Q: What is the starting design, and how does it sit on its target?

A: It is a nanobody against an antitoxin Xre-like helix-turn-helix domain-containing protein from Pseudomonas aeruginosa. The structures and outcomes here are all model-based predictions, untested by experiment.

Target: MSALIKERPSADAVLAKAVLAAREQLGLTQLELAGIVGVDRSAISRWKTQGLRVDSKTGELALLLVRVYRALYALFGGPDQCLDRRQQLHFVG

Starting nanobody: QVQLQESGGGLVQAGGSLRLSCAASGSADFWDLTTWYRQAPGKQREWVATMLLGFFKQYASSVEGRFTLSRDNAKNTVYLQMNSLKPEDTAVYYCNLYFAGKSYWGQGTQVTVSS

The predicted pose of the binder on its target:
């Protein structure tokens, strides 16, 4: 595998970035996130470099978490009202 | 069943622009991941860009700043706006949708960028 291929993020890398952003916006610790998706905390640290497989049990739970986050965002009127208005989301909708 | 149709490809001069469309039939309001790939003759298919749930977007370094993803929910369509096109962008562009645990592919649309 060439270095060029390793430098191009995949859908797995995008999922990893999205779930970590959702964790931050929801105010979850890494331990809490690990419990939700059924991994240990060290697995979460590895997602930043290795991605998170979309077609895995963990990937499906992570996608569900991001979907829940998006639903809460829509329900409470956008970034300024999610997480008690102390954090601002920078997702593009 | 979900079916994808890419469109918007064509021949364009270097420096020009094209907008690719990926339209889904029969799909729900909840798109999980939409990904564009491209494949030039004799080369491996490469990742171009991904949009998660219609809003979280990432791009390959070779296209960042030049290509932009967007979504029109009313038309159930994802767009790839391609600006400042280079001959190196010449490829067949494929749309992939991951939805409800399944992956769907379109047939591809040809983009040719001449010098």
């Amino acid at each position: 595998m060439s270095a060029l291929i390793k430098e191009r993020p995949s859908a797995d890398a995008v999922l990893a970035k999205a779930v970590l952003a959702a964790r931050e916006q929801l105010g979850l610790t890494q331990l809490e996130l690990a419990g939700i998706v059924g991994v240990d905390r060290s697995a979460i640290s590895r997602w930043k470099t290795q991605g998170l497989r979309v077609d895995s049990k963990t990937g499906e739970l992570a996608l569900l978490l991001v979907r829940v986050y998006r639903a809460l965002y829509a329900l409470f009127g956008g970034p300024d009202q999610c997480l008690d208005r102390r954090q601002q989301l920078h997702f593009v909708g | 069943q979900v079916q994808l149709q890419e469109s918007g490809g064509g021949l364009v001069q270097a420096g020009g622009s094209l907008r690719l469309s990926c339209a889904a039939s029969g799909s729900a309001d909840f798109w999980d991941l939409t990904t564009w790939y491209r494949q030039a003759p004799g080369k491996q298919r490469e990742w171009v860009a991904t949009m998660l749930l219609g809003f979280f977007k990432q791009y390959a370094s070779s296209v960042e700043g030049r290509f932009t993803l967007s979504r029109d929910n009313a038309k159930n369509t994802v767009y790839l706006q391609m600006n400042s096109l280079k001959p190196e962008d010449t490829a067949v562009y494929y749309c992939n949708l991951y939805f409800a645990g399944k992956s769907y592919w379109g047939q591809g649309t040809q983009v040719t960028v001449s010098s």

Numbering is sequential along each chain, not by an antibody scheme. The site is mostly helical. In CDR1, binder Asp32 forms a salt bridge with target Arg67, and binder Leu33 meets target Ala11, Val54 and Leu63. CDR2 spreads Leu52, Leu53, Phe55 and Phe56 over the target's helices, with binder Gln58 hydrogen-bonded to target Lys17. Framework Trp47 and CDR3 Tyr98 also make contact.

Q: What does Tyr98→Arg do to the binder?

A: This mutant is a poorer predicted binder than the start. The tyrosine lies against target Val54 and Leu63, while the arginine mutant cannot be placed reliably. That nonpolar patch probably suits a ring better than a charge.

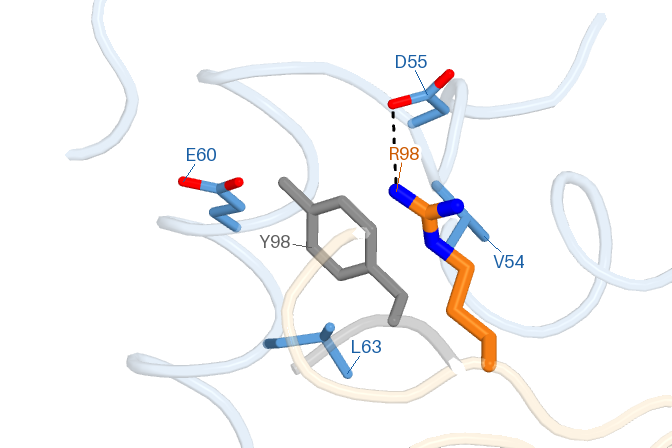
Tyr98→Arg near target Val54, Asp55, Glu60 and Leu63, with the old side chain gray, the new one orange and target residues blue. The close-ups each come from a single predicted structure, whose polar contacts are dashed; a bond that most other predictions lack is treated as absent in the text.

Q: And Asp32→Gly with Phe56→Ile?

A: The calculation strongly disfavors the pair, and finds no dependable binding position. Glycine removes the acid that pairs with target Arg67, and isoleucine replaces a ring resting on target Val14, Lys17 and Ala18. Either loss could matter.

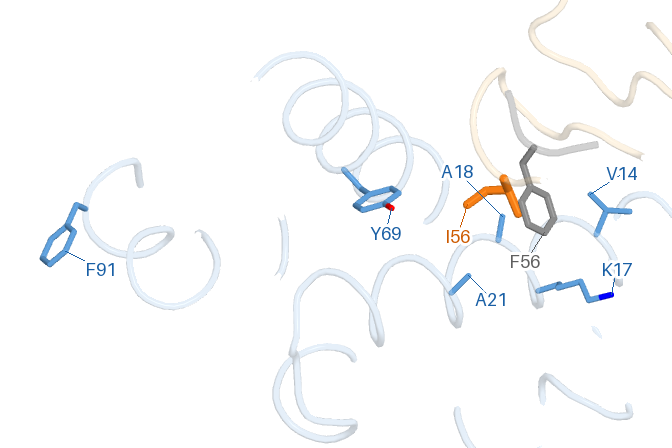
Phe56→Ile, with target Val14, Lys17, Ala18 and Ala21.

Q: How about Asp32→Asn with Phe55→Tyr?

A: This is expected to be a much weaker binder, and its placement is uncertain. Asparagine lacks the charge for the salt bridge to target Arg67, while tyrosine adds a hydroxyl to the ring beside target Arg70. The mutant cannot separate those effects.

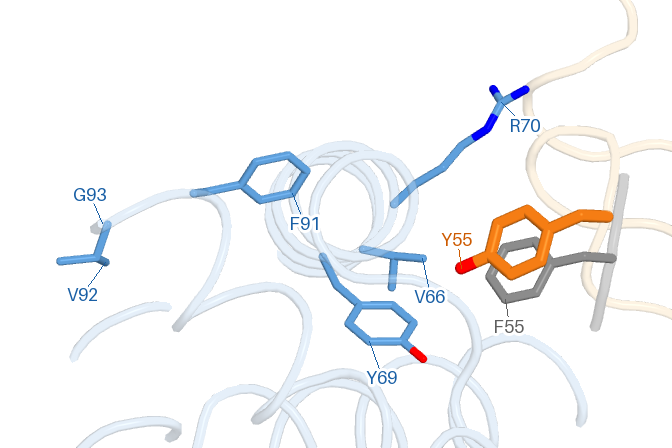
Phe55→Tyr, with target Val66, Tyr69 and Arg70.

Q: What happens with Leu52→Phe?

A: It is a far poorer predicted binder. The CDR2 leucine nestles among target Leu15, Ala18, Leu63 and Val66. No trustworthy arrangement emerges with phenylalanine, which is also hydrophobic but may be too bulky for the space.

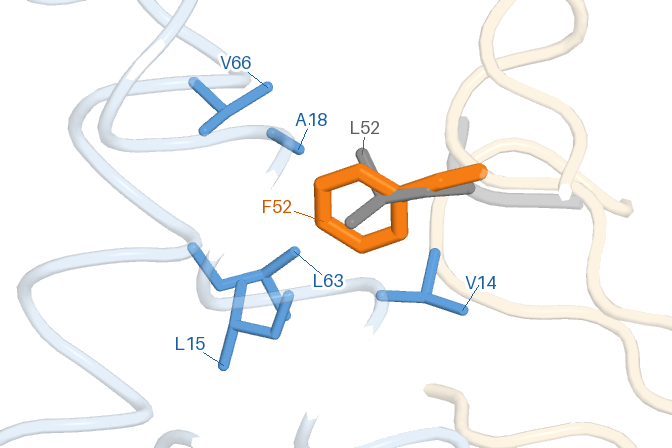
Leu52→Phe laid onto the earlier design's pose, with target Leu15, Ala18, Leu63 and Val66.

Q: And Gly54→Ala?

A: The calculation is about indifferent, so glycine stays. It only grazes target Arg70, and alanine makes no lasting contact, although the nanobody sits somewhat differently.

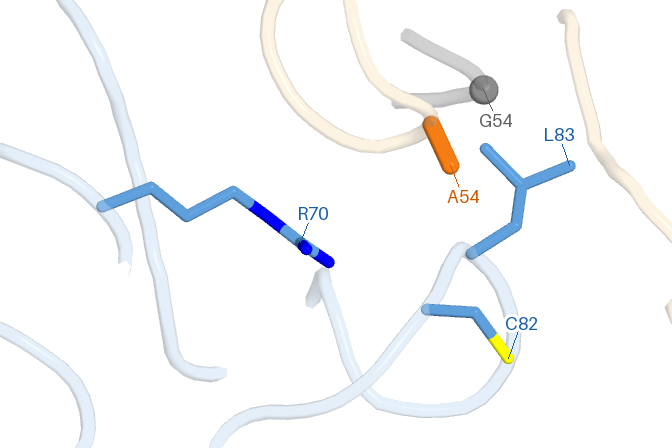
Gly54→Ala, with target Arg70, Cys82 and Leu83.

Q: What about Asp32→Ile?

A: It is heavily disfavored by the calculation, with no reliable placement. Aspartate touches target Leu63 as well as pairing with target Arg67. Isoleucine might suit the leucine, but apparently that cannot replace the salt bridge.

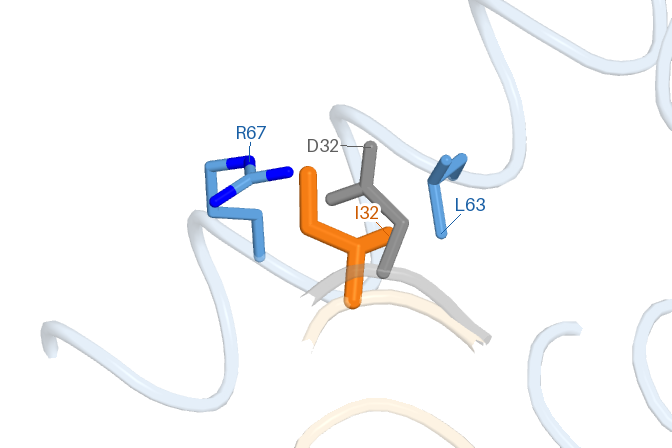
Asp32→Ile laid onto the earlier design's pose, with target Leu63 and Arg67.

Q: What does Phe30→Glu do?

A: The calculation favors it, making this the best design so far. Neither side chain at this CDR1 position keeps hold of the target in this comparison, so the contacts do not explain the gain. Glu30 is carried forward.

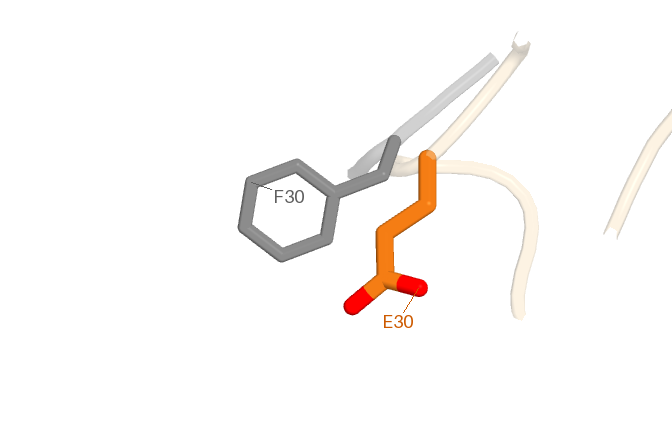
Phe30→Glu, with the old binder laid onto the new pose and no target residue close enough to draw.

Q: And Asp32→Asn by itself?

A: It is expected to be a weaker binder than the best design so far, and cannot be positioned with confidence. Asparagine has nearly the shape of aspartate but is neutral, which suggests that the charge facing target Arg67 matters.

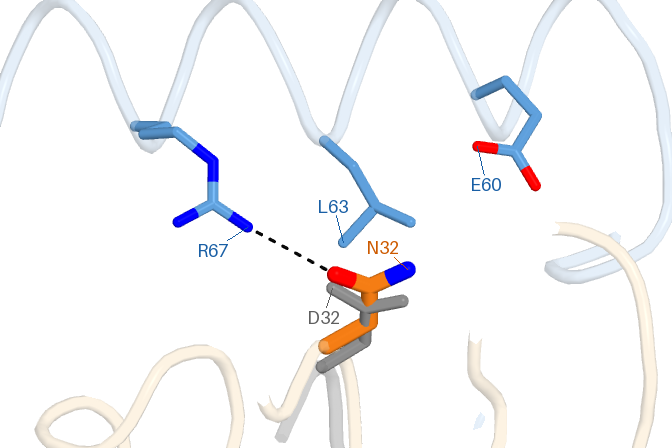
Asp32→Asn, with target Glu60, Leu63 and Arg67.

Q: How does Asp32→Glu with Ser103→Tyr fare?

A: This is a better predicted binder, and both edits join the best design so far. Glutamate keeps the salt bridge to target Arg67, though the contact with target Leu63 drops out here. In CDR3, serine has no stable partner, whereas tyrosine reaches the target's loop at Val54 and Asp55. The added surface may help, but neither edit can be credited alone.

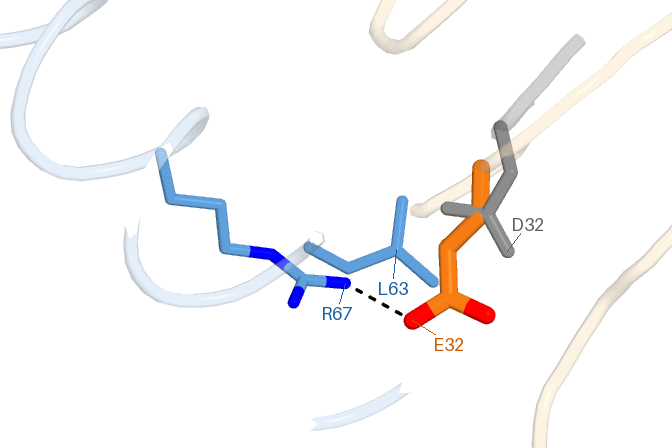
Asp32→Glu, with target Leu63 and Arg67.

Q: What about Phe55→Met?

A: The calculation disfavors it by a wide margin. The CDR2 ring now lies against target Val66, Tyr69 and Arg70, and methionine keeps only the last two. Binder Phe56 moves from target Val14 and Lys17 to Val66, and binder Gln58 loses its hydrogen bond to Lys17, while binder Tyr98 gains one to target Glu60. In this design, the ring may help hold CDR2 in place.

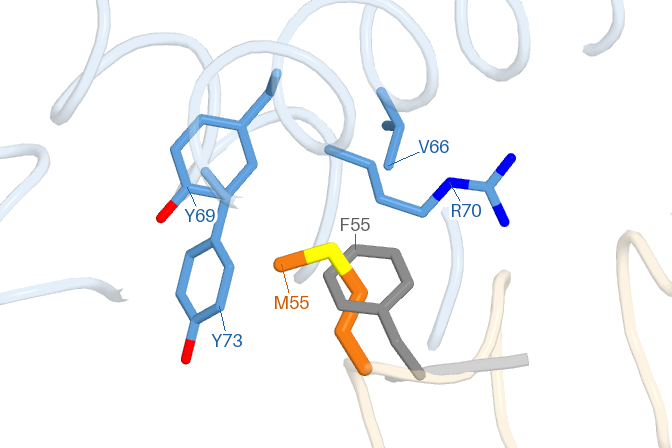
Phe55→Met, with target Val66, Tyr69, Arg70 and Tyr73.

Q: And Glu32→Lys?

A: A much weaker binder is expected. Lysine gives up the salt bridge to target Arg67, pairing instead with target Glu60 and touching Leu63. Binder Leu52 leaves target Val66, binder Leu53 slips off target Arg70, and binder Arg71 comes near that same positive residue. The new salt bridge seems no substitute for the old.

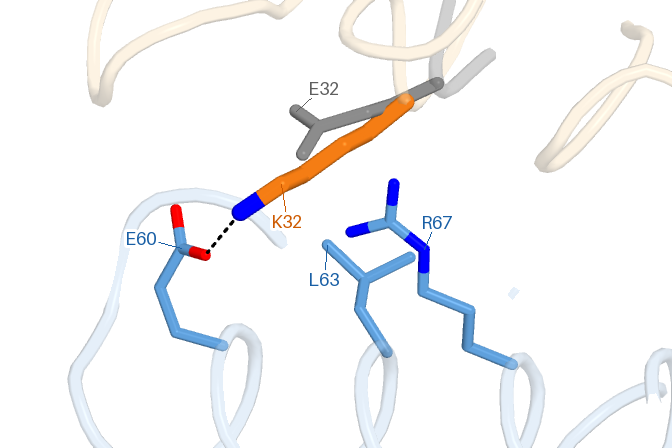
Glu32→Lys, with target Glu60, Leu63 and Arg67.

Q: What comes of Thr50→Asn with Tyr98→Leu?

A: Together they give a poorer predicted binder. Threonine rests on target Val14, but asparagine only brushes it and Pro9. Tyrosine covers target Val54, Asp55 and Leu63, while leucine merely skims target Ala11. The nanobody repositions, bringing binder Phe56 to target Ala21 but breaking the salt bridge from binder Glu32 and some contacts of binder Leu33 and Leu52. Either edit could be responsible.

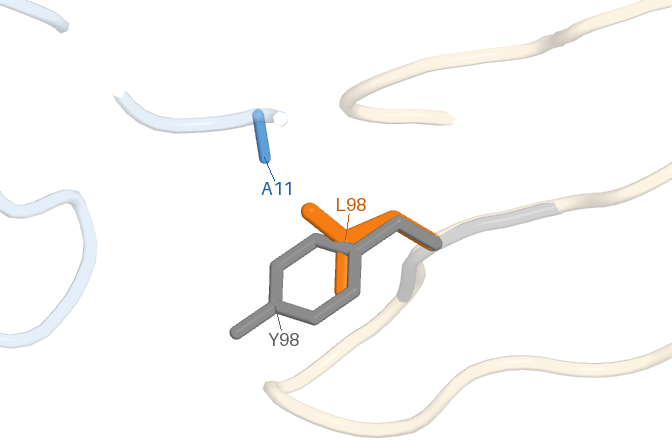
Tyr98→Leu, with the old binder laid onto the new pose and target Ala11 drawn.

Q: And Leu52→Lys?

A: It is strongly disfavored by the calculation, and no convincing complex results. Leucine sits against target Leu15 and Val66, where burying a long, charged side chain would probably be costly.

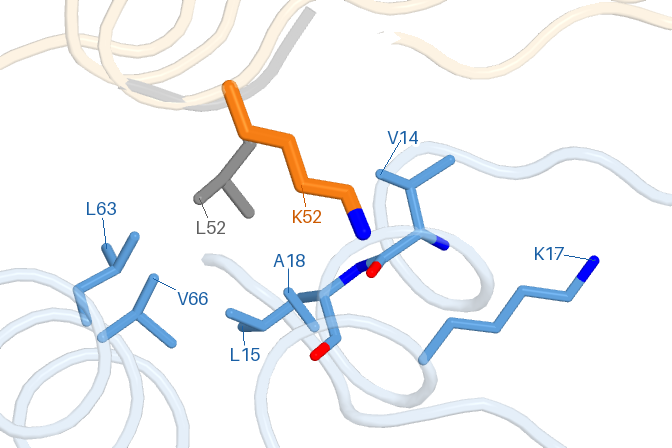
Leu52→Lys laid onto the earlier design's pose, with target Leu15, Ala18, Leu63 and Val66.

Q: What does Thr35→Asn do?

A: Predicted binding is essentially unchanged, and threonine stays. Both side chains at this CDR1 position make only glancing contact with target Ala11, though the nanobody's placement changes.

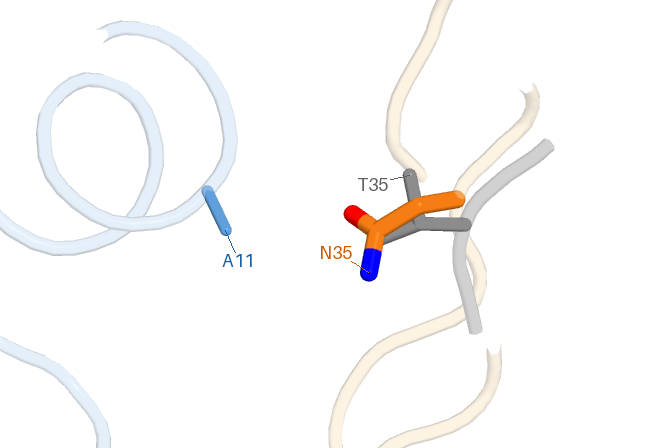
Thr35→Asn, with target Ala11.

Q: How about Leu52→Lys with Phe56→Asn?

A: This mutant is a far poorer predicted binder, with no dependable placement. It puts a charge where leucine meets target Leu15 and Val66, and removes the ring from target Val14, Lys17 and Ala18. Lysine alone is already heavily disfavored, so asparagine's share is unknown.

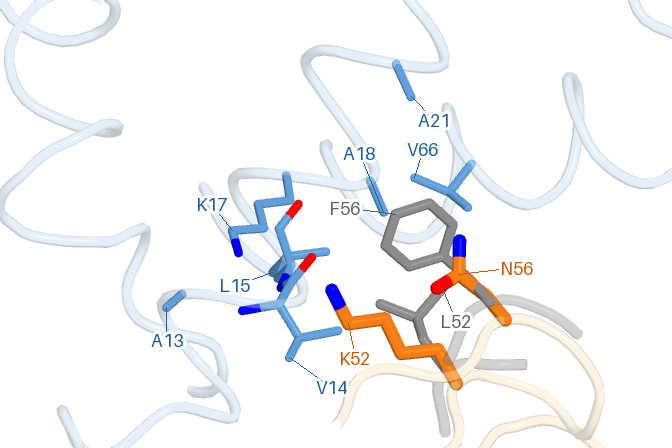
Leu52→Lys and Phe56→Asn laid onto the earlier design's pose, with target Val14, Leu15, Lys17, Ala18 and Val66.

Q: And Leu52→Val?

A: It is expected to be a stronger binder and becomes the best design so far. Where leucine presses on target Leu15 and Val66, valine lightly touches those along with Val14, Ala18 and Leu63. Binder Leu53 gains target Leu63, although binder Phe55 loses target Val66 and binder Arg71 nears the like-charged target Arg70. Given the phenylalanine and lysine results, a compact nonpolar side chain may let CDR2 settle more comfortably.

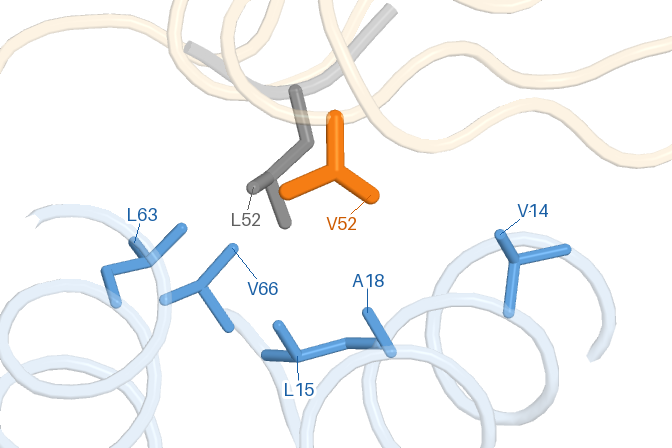
Leu52→Val, with target Val14, Leu15, Ala18, Leu63 and Val66.

Q: What about Phe55→Met with Gln58→Gly?

A: The calculation rates it about level with the best design so far, so neither edit is kept. Methionine retains the ring's contacts with target Tyr69, Arg70 and Tyr73. Glycine loses glutamine's contact with target Lys17 and only grazes Val14. Binder Thr50 and Val52 gain contacts as binder Leu33 and Phe56 lose some. Methionine's earlier penalty is not seen, perhaps because of Val52 or Gly58, so the value of the ring seems to depend on its neighbors.

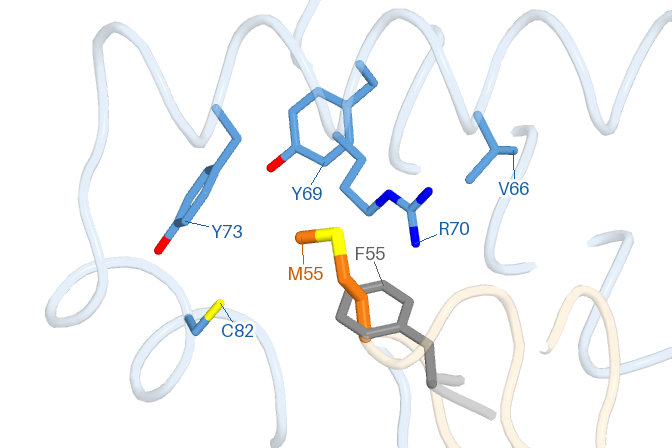
Phe55→Met, with target Val66, Tyr69, Arg70 and Tyr73.

Q: Which design is best overall?

A: The one carrying Phe30→Glu, Asp32→Glu, Leu52→Val and Ser103→Tyr. It is a far better predicted binder than the start, though its interface is modelled with only moderate confidence. In this complex, binder Glu30 forms a salt bridge with target Arg70, a possible reason for its benefit that the earlier comparison does not show.

Final nanobody: QVQLQESGGGLVQAGGSLRLSCAASGSADEWELTTWYRQAPGKQREWVATMVLGFFKQYASSVEGRFTLSRDNAKNTVYLQMNSLKPEDTAVYYCNLYFAGKYYWGQGTQVTVSS

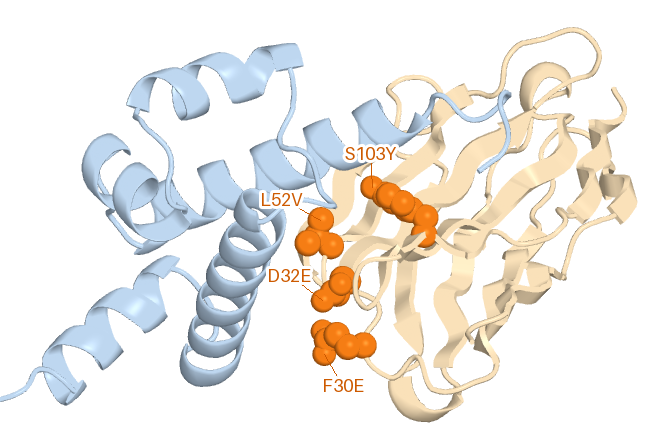
The whole final complex, with the target pale blue, the binder pale orange and the side chains that differ from the start as orange spheres.

Q: What does this target want from a binder?

A: The predictions favor an acid at binder position 32, facing target Arg67, and glutamate at 30, near target Arg70. They favor a compact hydrophobic residue at binder position 52, among target Leu15, Ala18, Leu63 and Val66. Binder Tyr98 and Tyr103 cover the target's loop at Val54 and Asp55, though Tyr103 is never assessed alone.

Binder Phe55, against target Tyr69, Arg70 and Tyr73, is the safer choice over methionine. Binder Phe56 covers the helix around target Val14 and Ala18, but is only ever replaced alongside other edits. Binder Leu33 and Leu53 supply further hydrophobic contact and are never varied.

The calculation disfavors a neutral or positive residue at binder position 32, extra bulk or positive charge at 52, and arginine at 98.